# Nanobody mutations at the interface with glycine cleavage system H protein

The target is glycine cleavage system H protein: MAEVAKDLLYTKDHEWIKVDGDVYEIGLADYAQDSLGDIVYVELPDVDDEIDAEDSVASVESVKAASEVYTPFACTIVEVNEELDDEPGNINKAPYESWIAKVKFEDFDESKLMNADEYEKFLGEL

The starting nanobody, numbered sequentially along its chain, is: EVQLLESGGGEVQPGGSLRLSCAASGFTFRRYMLHWYRQAPGKQREWVSTITAAGKTRYAESVKGRFTISRDNAKNTLYLQMSSLRAEDTAVYYCARFHSLSSLRDVWGQGTLVTVKP

Backbone model:
């Protein structure tokens, strides 16, 4: 069963969003890392990149699959988790501690995201 | 509307070459990794090659050294240069942009047929 952290917001593409004031963390949920298998490569964005809503902020590659990491809202990259360059498997070991990018969102709209209970229901319908 | 349109397929002799093109529209092409797949008659669709947004390339062992994936972000076009073609390369070739975790964002082209004559 996929683990769902309680204090995060989720997308239908299995990204999690953590609210931290004006800055938001984006990472991959437990369902994503489990589905991908062992992650061997993460392609991080550059700080100051401006990315449109629904576009890719990063890519992850495992031994069996590859996936994009999407942003739900237009954003500017303010920080990237450089540890993932050397330790991409941290996403497998601790998905909810392994943020990929910190961003500032334009037009953040919580109603377009799922809370943990809604995400658990969504997972059950897959 | 996101679209991928392949072209460049045809008949070729063993040892010959073809270049496939995949014209993309409806998305920010340069930010996505892109893939080529192929499906021979009666076989499952198989992965051929991937190119990342940064230009990193990977190839299936069966095509390594013979096929070259590339992209032209200014033209929103993905390419597959095929050389030293063999009968077993006969297949419908598909370009794809997809998310292995969810089909919501998967986009496939309609395919282009490559036939390597005996």
């Amino acid at each position: 069963m996929a683990e769902v952290a309680k204090d995060l917001l989720y997308t239908k593409d299995h990204e999690w969003i953590k609210v931290d004031g004006d800055v938001y963390e984006i990472g991959l949920a437990d369902y994503a890392q489990d589905s991908l298998g062992d992650i061997v490569y993460v392609e991080l964005p550059d700080v100051d990149d401006e990315i449109d809503a629904e576009d890719s902020v990063a890519s992850v590659e495992s031994v069996k699959a590859a996936s994009e990491v999407y942003t739900p809202f237009a954003c500017t990259i303010v920080e990237v988790n450089e540890e993932l360059d050397d330790e991409p498997g941290n996403i497998n070991k601790a998905p909810y501690e392994s943020w990929i990018a910190k961003v500032k969102f334009e037009d953040f709209d919580e109603s377009k995201l799922m809370n943990a209970d809604e995400y658990e229901k969504f997972l059950g319908e897959l | 509307e996101v679209q991928l349109l392949e072209s460049g397929g045809g008949e070729v002799q063993p040892g010959g070459s073809l270049r496939l093109s995949c014209a993309a529209s409806g998305f920010t092409f340069r930010r996505y990794m892109l893939h080529w797949y192929r499906q021979a008659p009666g076989k499952q669709r198989e992965w051929v090659s991937t190119i990342t947004a940064a230009g990193k390339t990977r190839y299936a062992e069966s095509v390594k050294g013979r096929f070259t994936i590339s992209r032209d972000n200014a033209k929103n076009t993905l390419y597959l240069q095929m050389s030293s073609l063999r009968a077993e390369d006969t297949a419908v070739y598909y370009c794809a942009r997809f998310h292995s975790l969810s089909s919501l964002r998967d986009v496939w082209g309609q395919g282009t047929l490559v036939t390597v004559k005996p």

All structures and changes in binding described here are computed predictions, unconfirmed by measurement.

## M33->N/H99->L

Would M33->N/H99->L bind the target any differently from the starting design?

Yes, it is predicted to bind more weakly. Originally, M33 in CDR1 rests against target A66 and E68, while H99 in CDR3 hydrogen-bonds to target S67 and the E68 backbone. The mutant cannot be placed reliably, and neither mutation can be blamed alone. The starting design remains the parent sequence, meaning the best so far, on which each mutant is built.

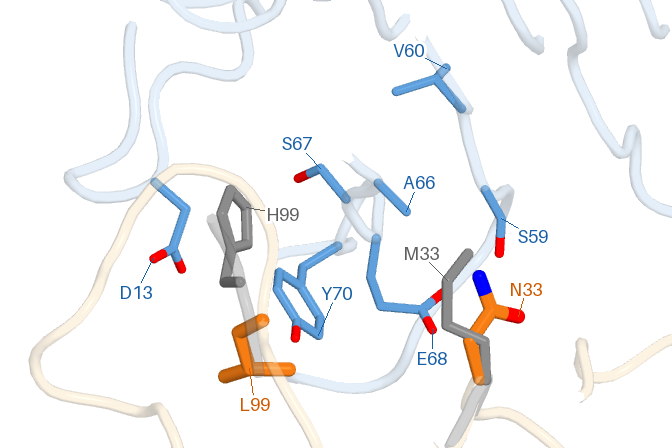
M33->N/H99->L is laid onto the parent's pose near target A66, S67, E68 and Y70, with old side chains gray, new ones orange and target residues blue. Each close-up shows one of several predicted models, with close polar atoms joined by dashes; a bond that most other predictions lack is treated as absent in the text.

## R31->G/S100->P

Would dropping R31->G/S100->P from the panel mean missing a better binder?

No, predicted binding declines, and the parent stays. Binder R31 in CDR1 touches target I51, and binder S100 in CDR3 hydrogen-bonds to the backbone of target A66. Glycine has no side chain and proline cannot donate a hydrogen bond, but without a dependable model of the mutant, the cause is unclear.

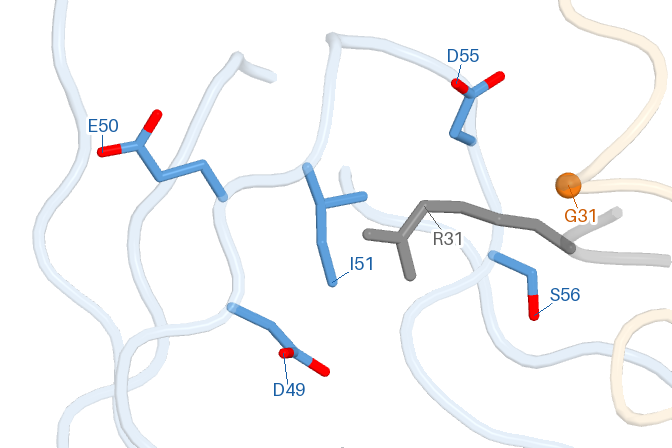
R31->G is shown beside target D49, I51 and S56.

## Y32->K/S100->L

Is complex formation favoured or disfavoured by Y32->K/S100->L?

It is predicted to be disfavoured, so both mutations are left behind. Y32 in CDR1 lies against target D55, E68 and Y70, hydrogen-bonding to D55 and the E54 backbone. Lysine complements the acidic surroundings but lacks the ring's broad packing surface. That may matter, although the mutant's pose is uncertain and S100->L could also be responsible.

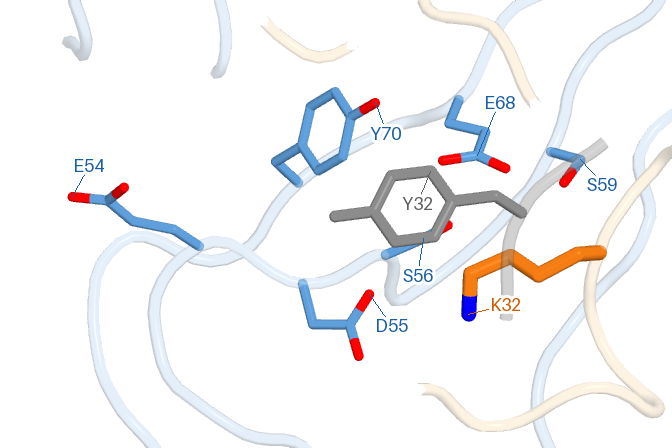
Y32->K is shown among target E54, D55, E68 and Y70.

## K56->R

Should I expect K56->R to boost binding?

Yes, a boost is predicted. Lysine at this CDR2 position leans on target Y41. Arginine keeps that contact and adds a salt bridge to target E61, plausibly because its longer side chain and flat, charged tip can reach the acid while staying against the ring. R56 joins the parent sequence.

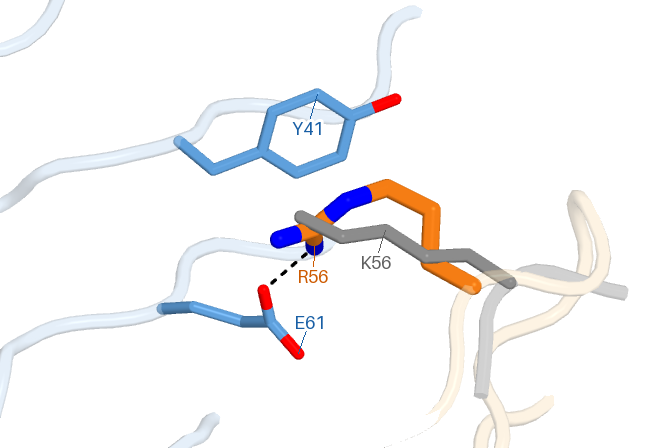
K56->R is shown with target Y41 and E61.

## L101->V/R105->I

Would L101->V/R105->I bind any differently from the parent sequence?

Yes, modelled binding is weaker, and this CDR3 pair is not kept. Binder L101 contacts target A32, S35, L36 and S67, whereas valine contacts H14, A32 and L36. Binder R105 forms salt bridges with target D13 and E54, whereas isoleucine finds no lasting partner.

The nanobody also shifts, trading some CDR1 contacts for others. The lost charge pairing is a likely cause, though the two mutations' effects cannot be separated here.

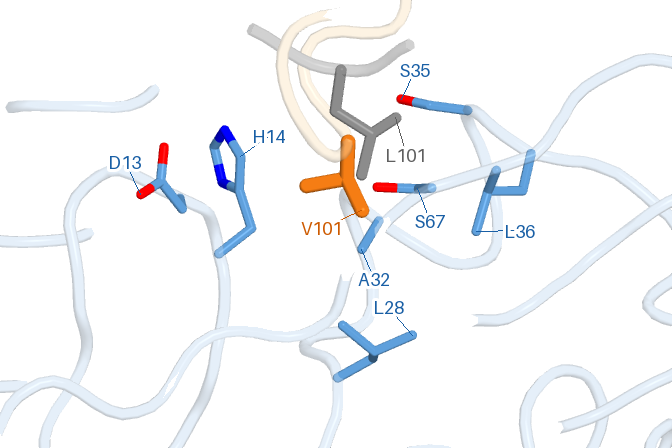
L101->V is shown near target H14, A32, S35 and L36.

## M33->E

If I leave M33->E off the panel, do I miss a better binder?

No, predicted binding falls sharply, so methionine stays. In the parent, M33 nestles against target S59, A66, S67 and E68, and its backbone hydrogen-bonds to E68. The mutant yields no trustworthy pose. Glutamate would bring a negative charge into a packed site beside target E68, probably causing repulsion as well as the cost of shedding water.

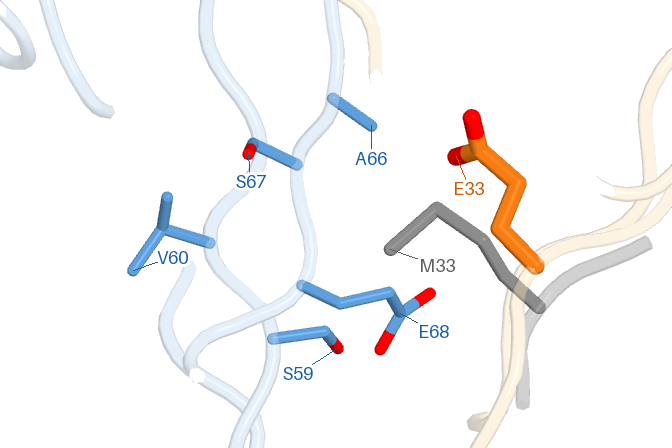
M33->E is shown among target S59, A66, S67 and E68.

## H99->L/R105->Y

Does H99->L/R105->Y favour or disfavour complex formation?

It strongly disfavours it in the prediction, and the parent stands. Leucine cannot reproduce the side-chain hydrogen bonds from binder H99 to target S67 and E68. Neutral tyrosine cannot replace the salt bridges from binder R105 to target D13 and E54. Either loss could matter, and the mutant's placement is too uncertain to say more.

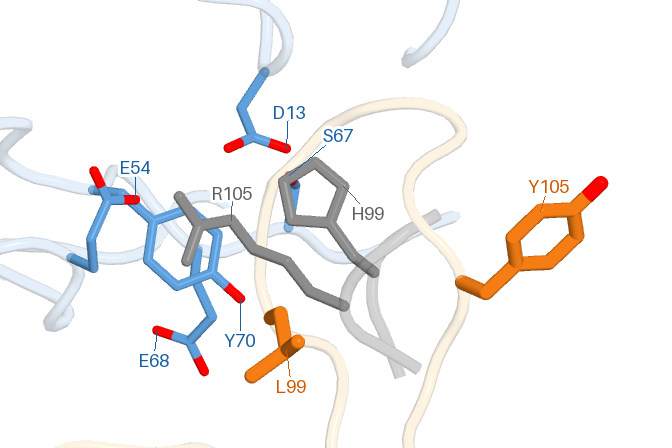
H99->L/R105->Y is laid onto the parent's pose near target D13, E54, S67, E68 and Y70.

## H99->W

Should I expect tighter binding from H99->W?

No, expect a decline, so histidine is retained. Tryptophan still lies against target E68 and Y70 and also reaches D13, but the hydrogen bonds to S67 and the E68 backbone disappear. Binder R105 also loses its salt bridge to target E54. Extra ring surface seems a poor exchange for well-placed polar contacts.

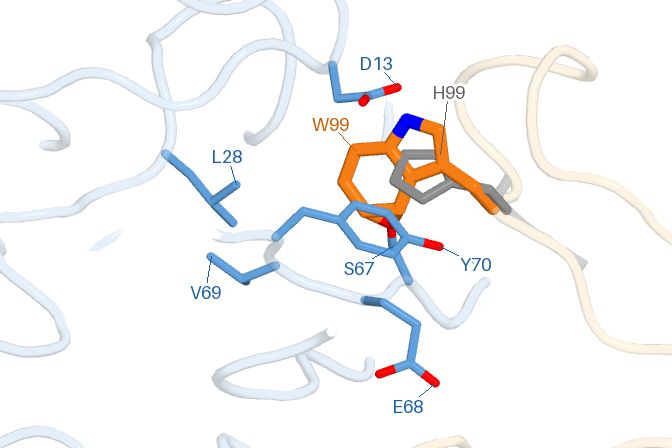
H99->W is shown with target D13, S67, E68 and Y70.

## R56->I

Would R56->I change how the nanobody binds relative to its parent?

Yes, it is computed to bind far more weakly and is set aside. Isoleucine still touches target Y41 but cannot pair with E61. Elsewhere, binder M33 loses contact with target S67, and binder R105 loses its hydrogen bond to the target E54 backbone. Hydrophobic contact with the tyrosine apparently supplies only part of what arginine offers.

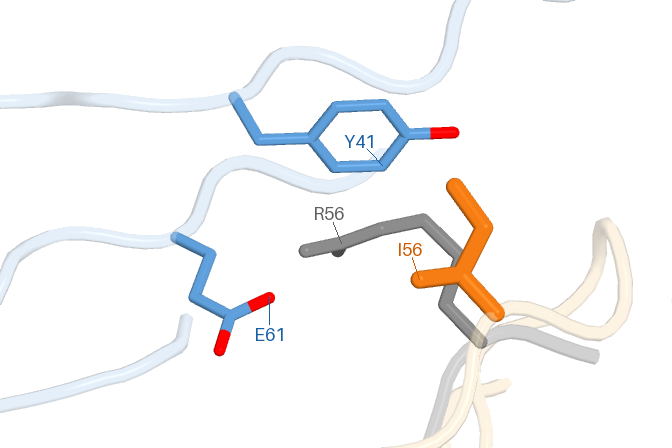
R56->I is shown beside target Y41 and E61.

## L104->Y

Would dropping L104->Y from the panel mean missing a better binder?

Yes, it is predicted to bind better. Leucine at this CDR3 position has no persistent contact with the target. Tyrosine settles against target K12 and D13 and hydrogen-bonds to D13, suggesting that a ring with a polar tip suits this charged loop.

Neighbouring contacts adjust too: binder S102 gains a hydrogen bond to target D13, while binder L101 gains target H14 and loses L36. Y104 is carried forward alongside R56.

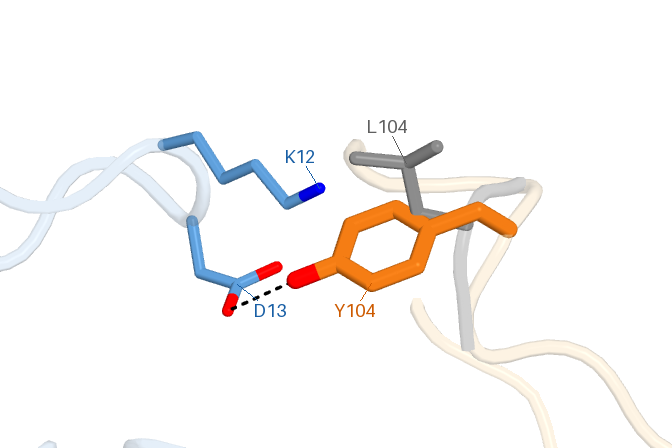
L104->Y is shown with target K12 and D13.

## R56->H

Is complex formation favoured or disfavoured by R56->H?

It is computed to be disfavoured, so arginine stays. Both residues contact target Y41, and this parent's model shows no salt bridge from R56 to target E61, so the direct contacts do not explain the result. Changes elsewhere may contribute, as binder T52 loses packing against target E43 and binder L101 against target S35.

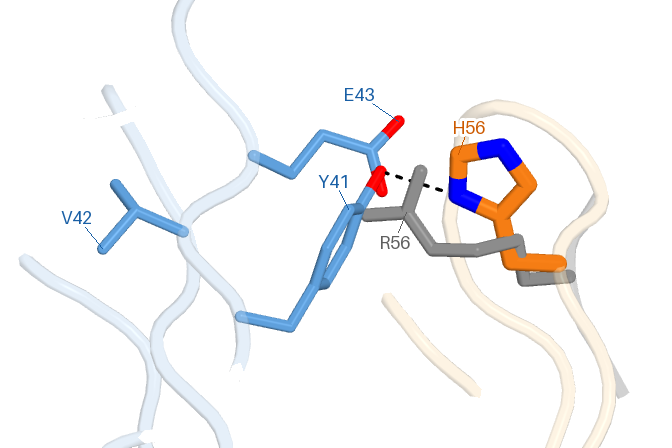
R56->H is shown near target Y41, V42 and E43.

## R105->L

Is R105->L likely to boost binding?

No, expect a steep decline, which leaves the parent unchanged. Binder R105 forms salt bridges with target D13 and E54, hydrogen-bonds to the E54 backbone and rests on Y70. Leucine could offer only the packing. No reliable pose emerges, but this single mutation suggests that arginine's charged, hydrogen-bonding tip is important here.

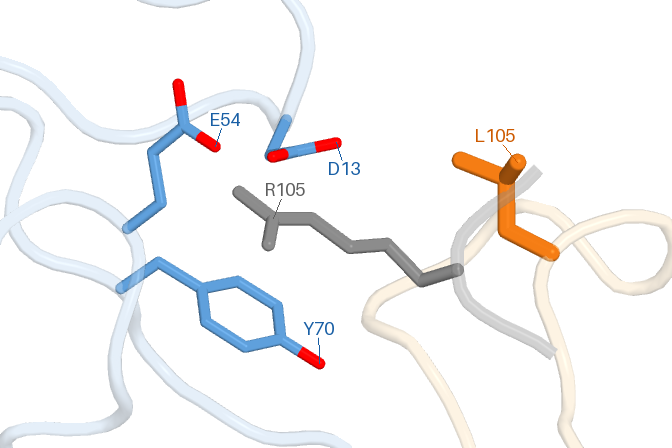
R105->L is shown with target D13, E54 and Y70.

## H99->L/Y104->I

Would H99->L/Y104->I bind any differently from the parent sequence?

Yes, far more weakly according to the prediction, and neither mutation is kept. The pair removes the polar groups through which binder H99 bonds to the target E68 backbone and binder Y104 to target D13. Two purely hydrocarbon side chains probably suit this surface poorly, but the complex cannot be modelled with confidence and each mutation's share is unknown.

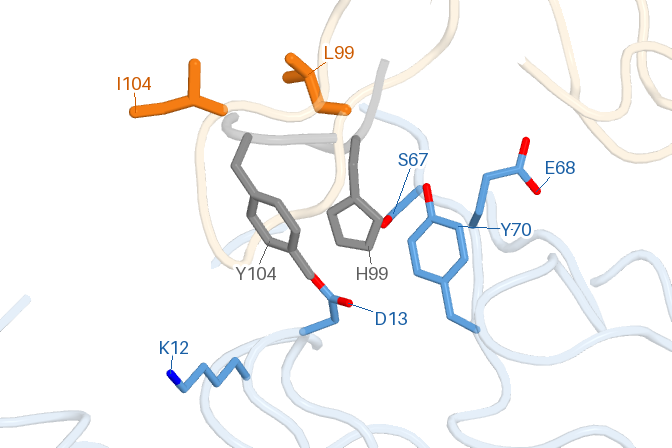
H99->L/Y104->I is shown near target K12, D13, E68 and Y70.

## A54->L/S100->P

If I leave A54->L/S100->P off the panel, do I miss a better binder?

Yes, predicted binding improves, and both mutations enter the parent sequence. In CDR2, L54 keeps alanine's backbone hydrogen bond to target E43 and adds packing against it. In CDR3, P100 gives up serine's hydrogen bonds to target A66 and S67 and instead fits against L36, A65, A66 and S67. Proline may also stiffen the loop.

Neither mutation can take the credit alone. S100->P fares worse when paired with R31->G in an earlier parent, so a losing pair need not rule out both of its members.

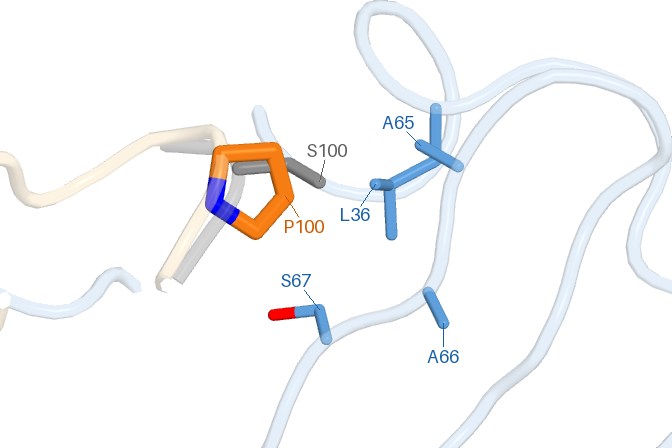
S100->P is shown among target L36, A65, A66 and S67.

## Y104->L

Does Y104->L favour or disfavour complex formation?

It is predicted to disfavour it strongly, so tyrosine remains. The restored leucine touches target K12 but loses both the packing and the hydrogen bond with D13. Binder M33 and P100 also lose contact with target S59 and L36, respectively. The reversal supports the idea that tyrosine earns its place by engaging target D13.

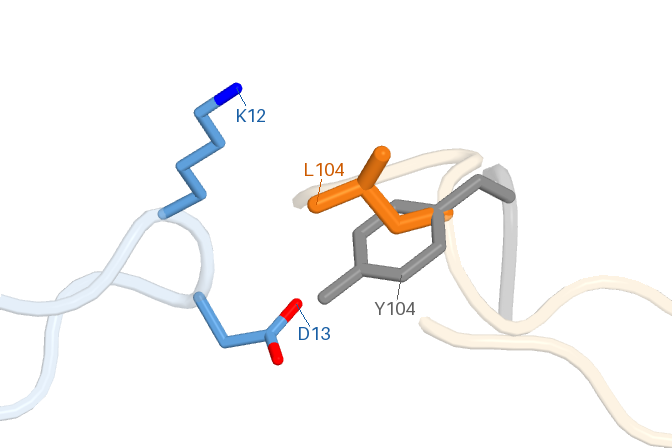
Y104->L is shown beside target K12 and D13.

## H99->G

Should I expect H99->G to boost binding?

No, a large decline is predicted, and histidine stays. Glycine holds none of its contacts with target S67, E68 and Y70, and the packing of neighbouring binder P100 and L101 rearranges. Added loop flexibility may compound the loss. Since both tryptophan and glycine fall short, histidine's combination of size and hydrogen bonding seems to be what fits.

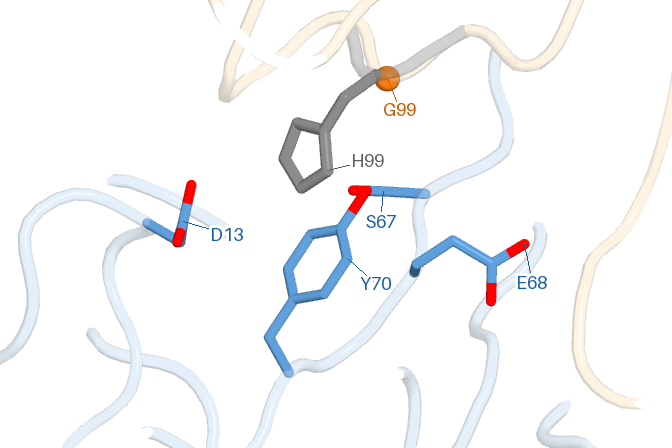
H99->G is shown with target S67, E68 and Y70.

## Y32->H

Would Y32->H change how the nanobody binds relative to its parent?

Yes, modelled binding weakens, and the mutation is not kept. Histidine hydrogen-bonds to target D55 and E68, but packs against only E68, where tyrosine also covers D55, S56 and Y70. Tyrosine's hydrogen bond to the target S56 backbone goes too, although binder R31 gains one there. The larger ring's coverage probably matters beyond hydrogen bonding alone.

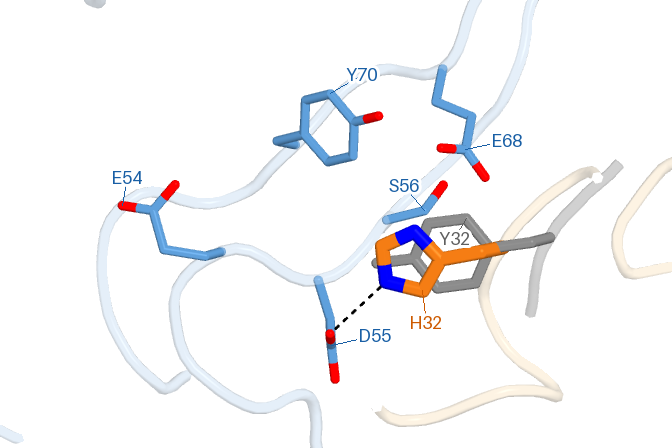
Y32->H is shown among target D55, S56, E68 and Y70.

## Which design comes out best overall?

The best design carries A54->L/K56->R/S100->P/L104->Y. It is predicted to bind far better than the starting nanobody, and its interface is modelled with confidence.

Its sequence is: EVQLLESGGGEVQPGGSLRLSCAASGFTFRRYMLHWYRQAPGKQREWVSTITALGRTRYAESVKGRFTISRDNAKNTLYLQMSSLRAEDTAVYYCARFHPLSSYRDVWGQGTLVTVKP

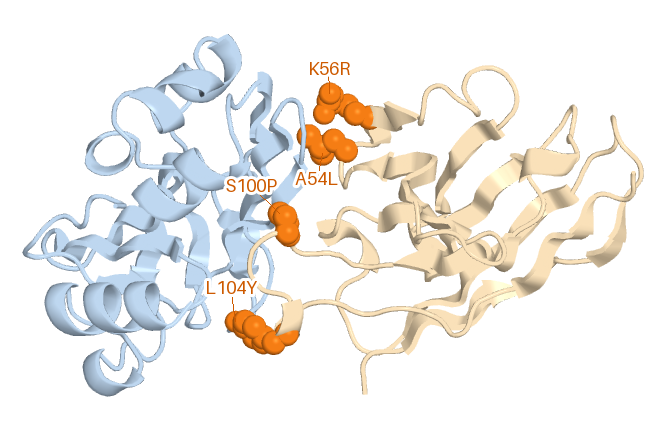
The whole final complex is shown with the target pale blue, the binder pale orange and the side chains that differ from the start as orange spheres.

## What does this target want from a binder?

The predictions favour close packing along target A65 to Y70, surrounded by positive charges and hydrogen-bond donors that meet the target's acids. At the centre, they prefer a broad aromatic ring at binder Y32, an uncharged, flexible side chain at M33 and a compact, hydrogen-bonding ring at H99.

Around that centre, they favour binder R56 beside target Y41 and E61, binder R105 between target D13 and E54, and binder Y104 against target K12 and D13. Binder L54 and P100 add packing, with support only as a pair. Binder T28, T52 and R58 meet target D55, E43 and E61, respectively, but their importance is untested.

The predictions argue against placing an acid at binder position 33, shrinking the ring at 32, or using glycine or tryptophan at 99. They are especially unfavourable to replacing the polar tips at binder positions 56, 104 and 105 with plain hydrocarbon. On this acidic surface, hydrophobic contact appears to be no substitute for those salt bridges and hydrogen bonds.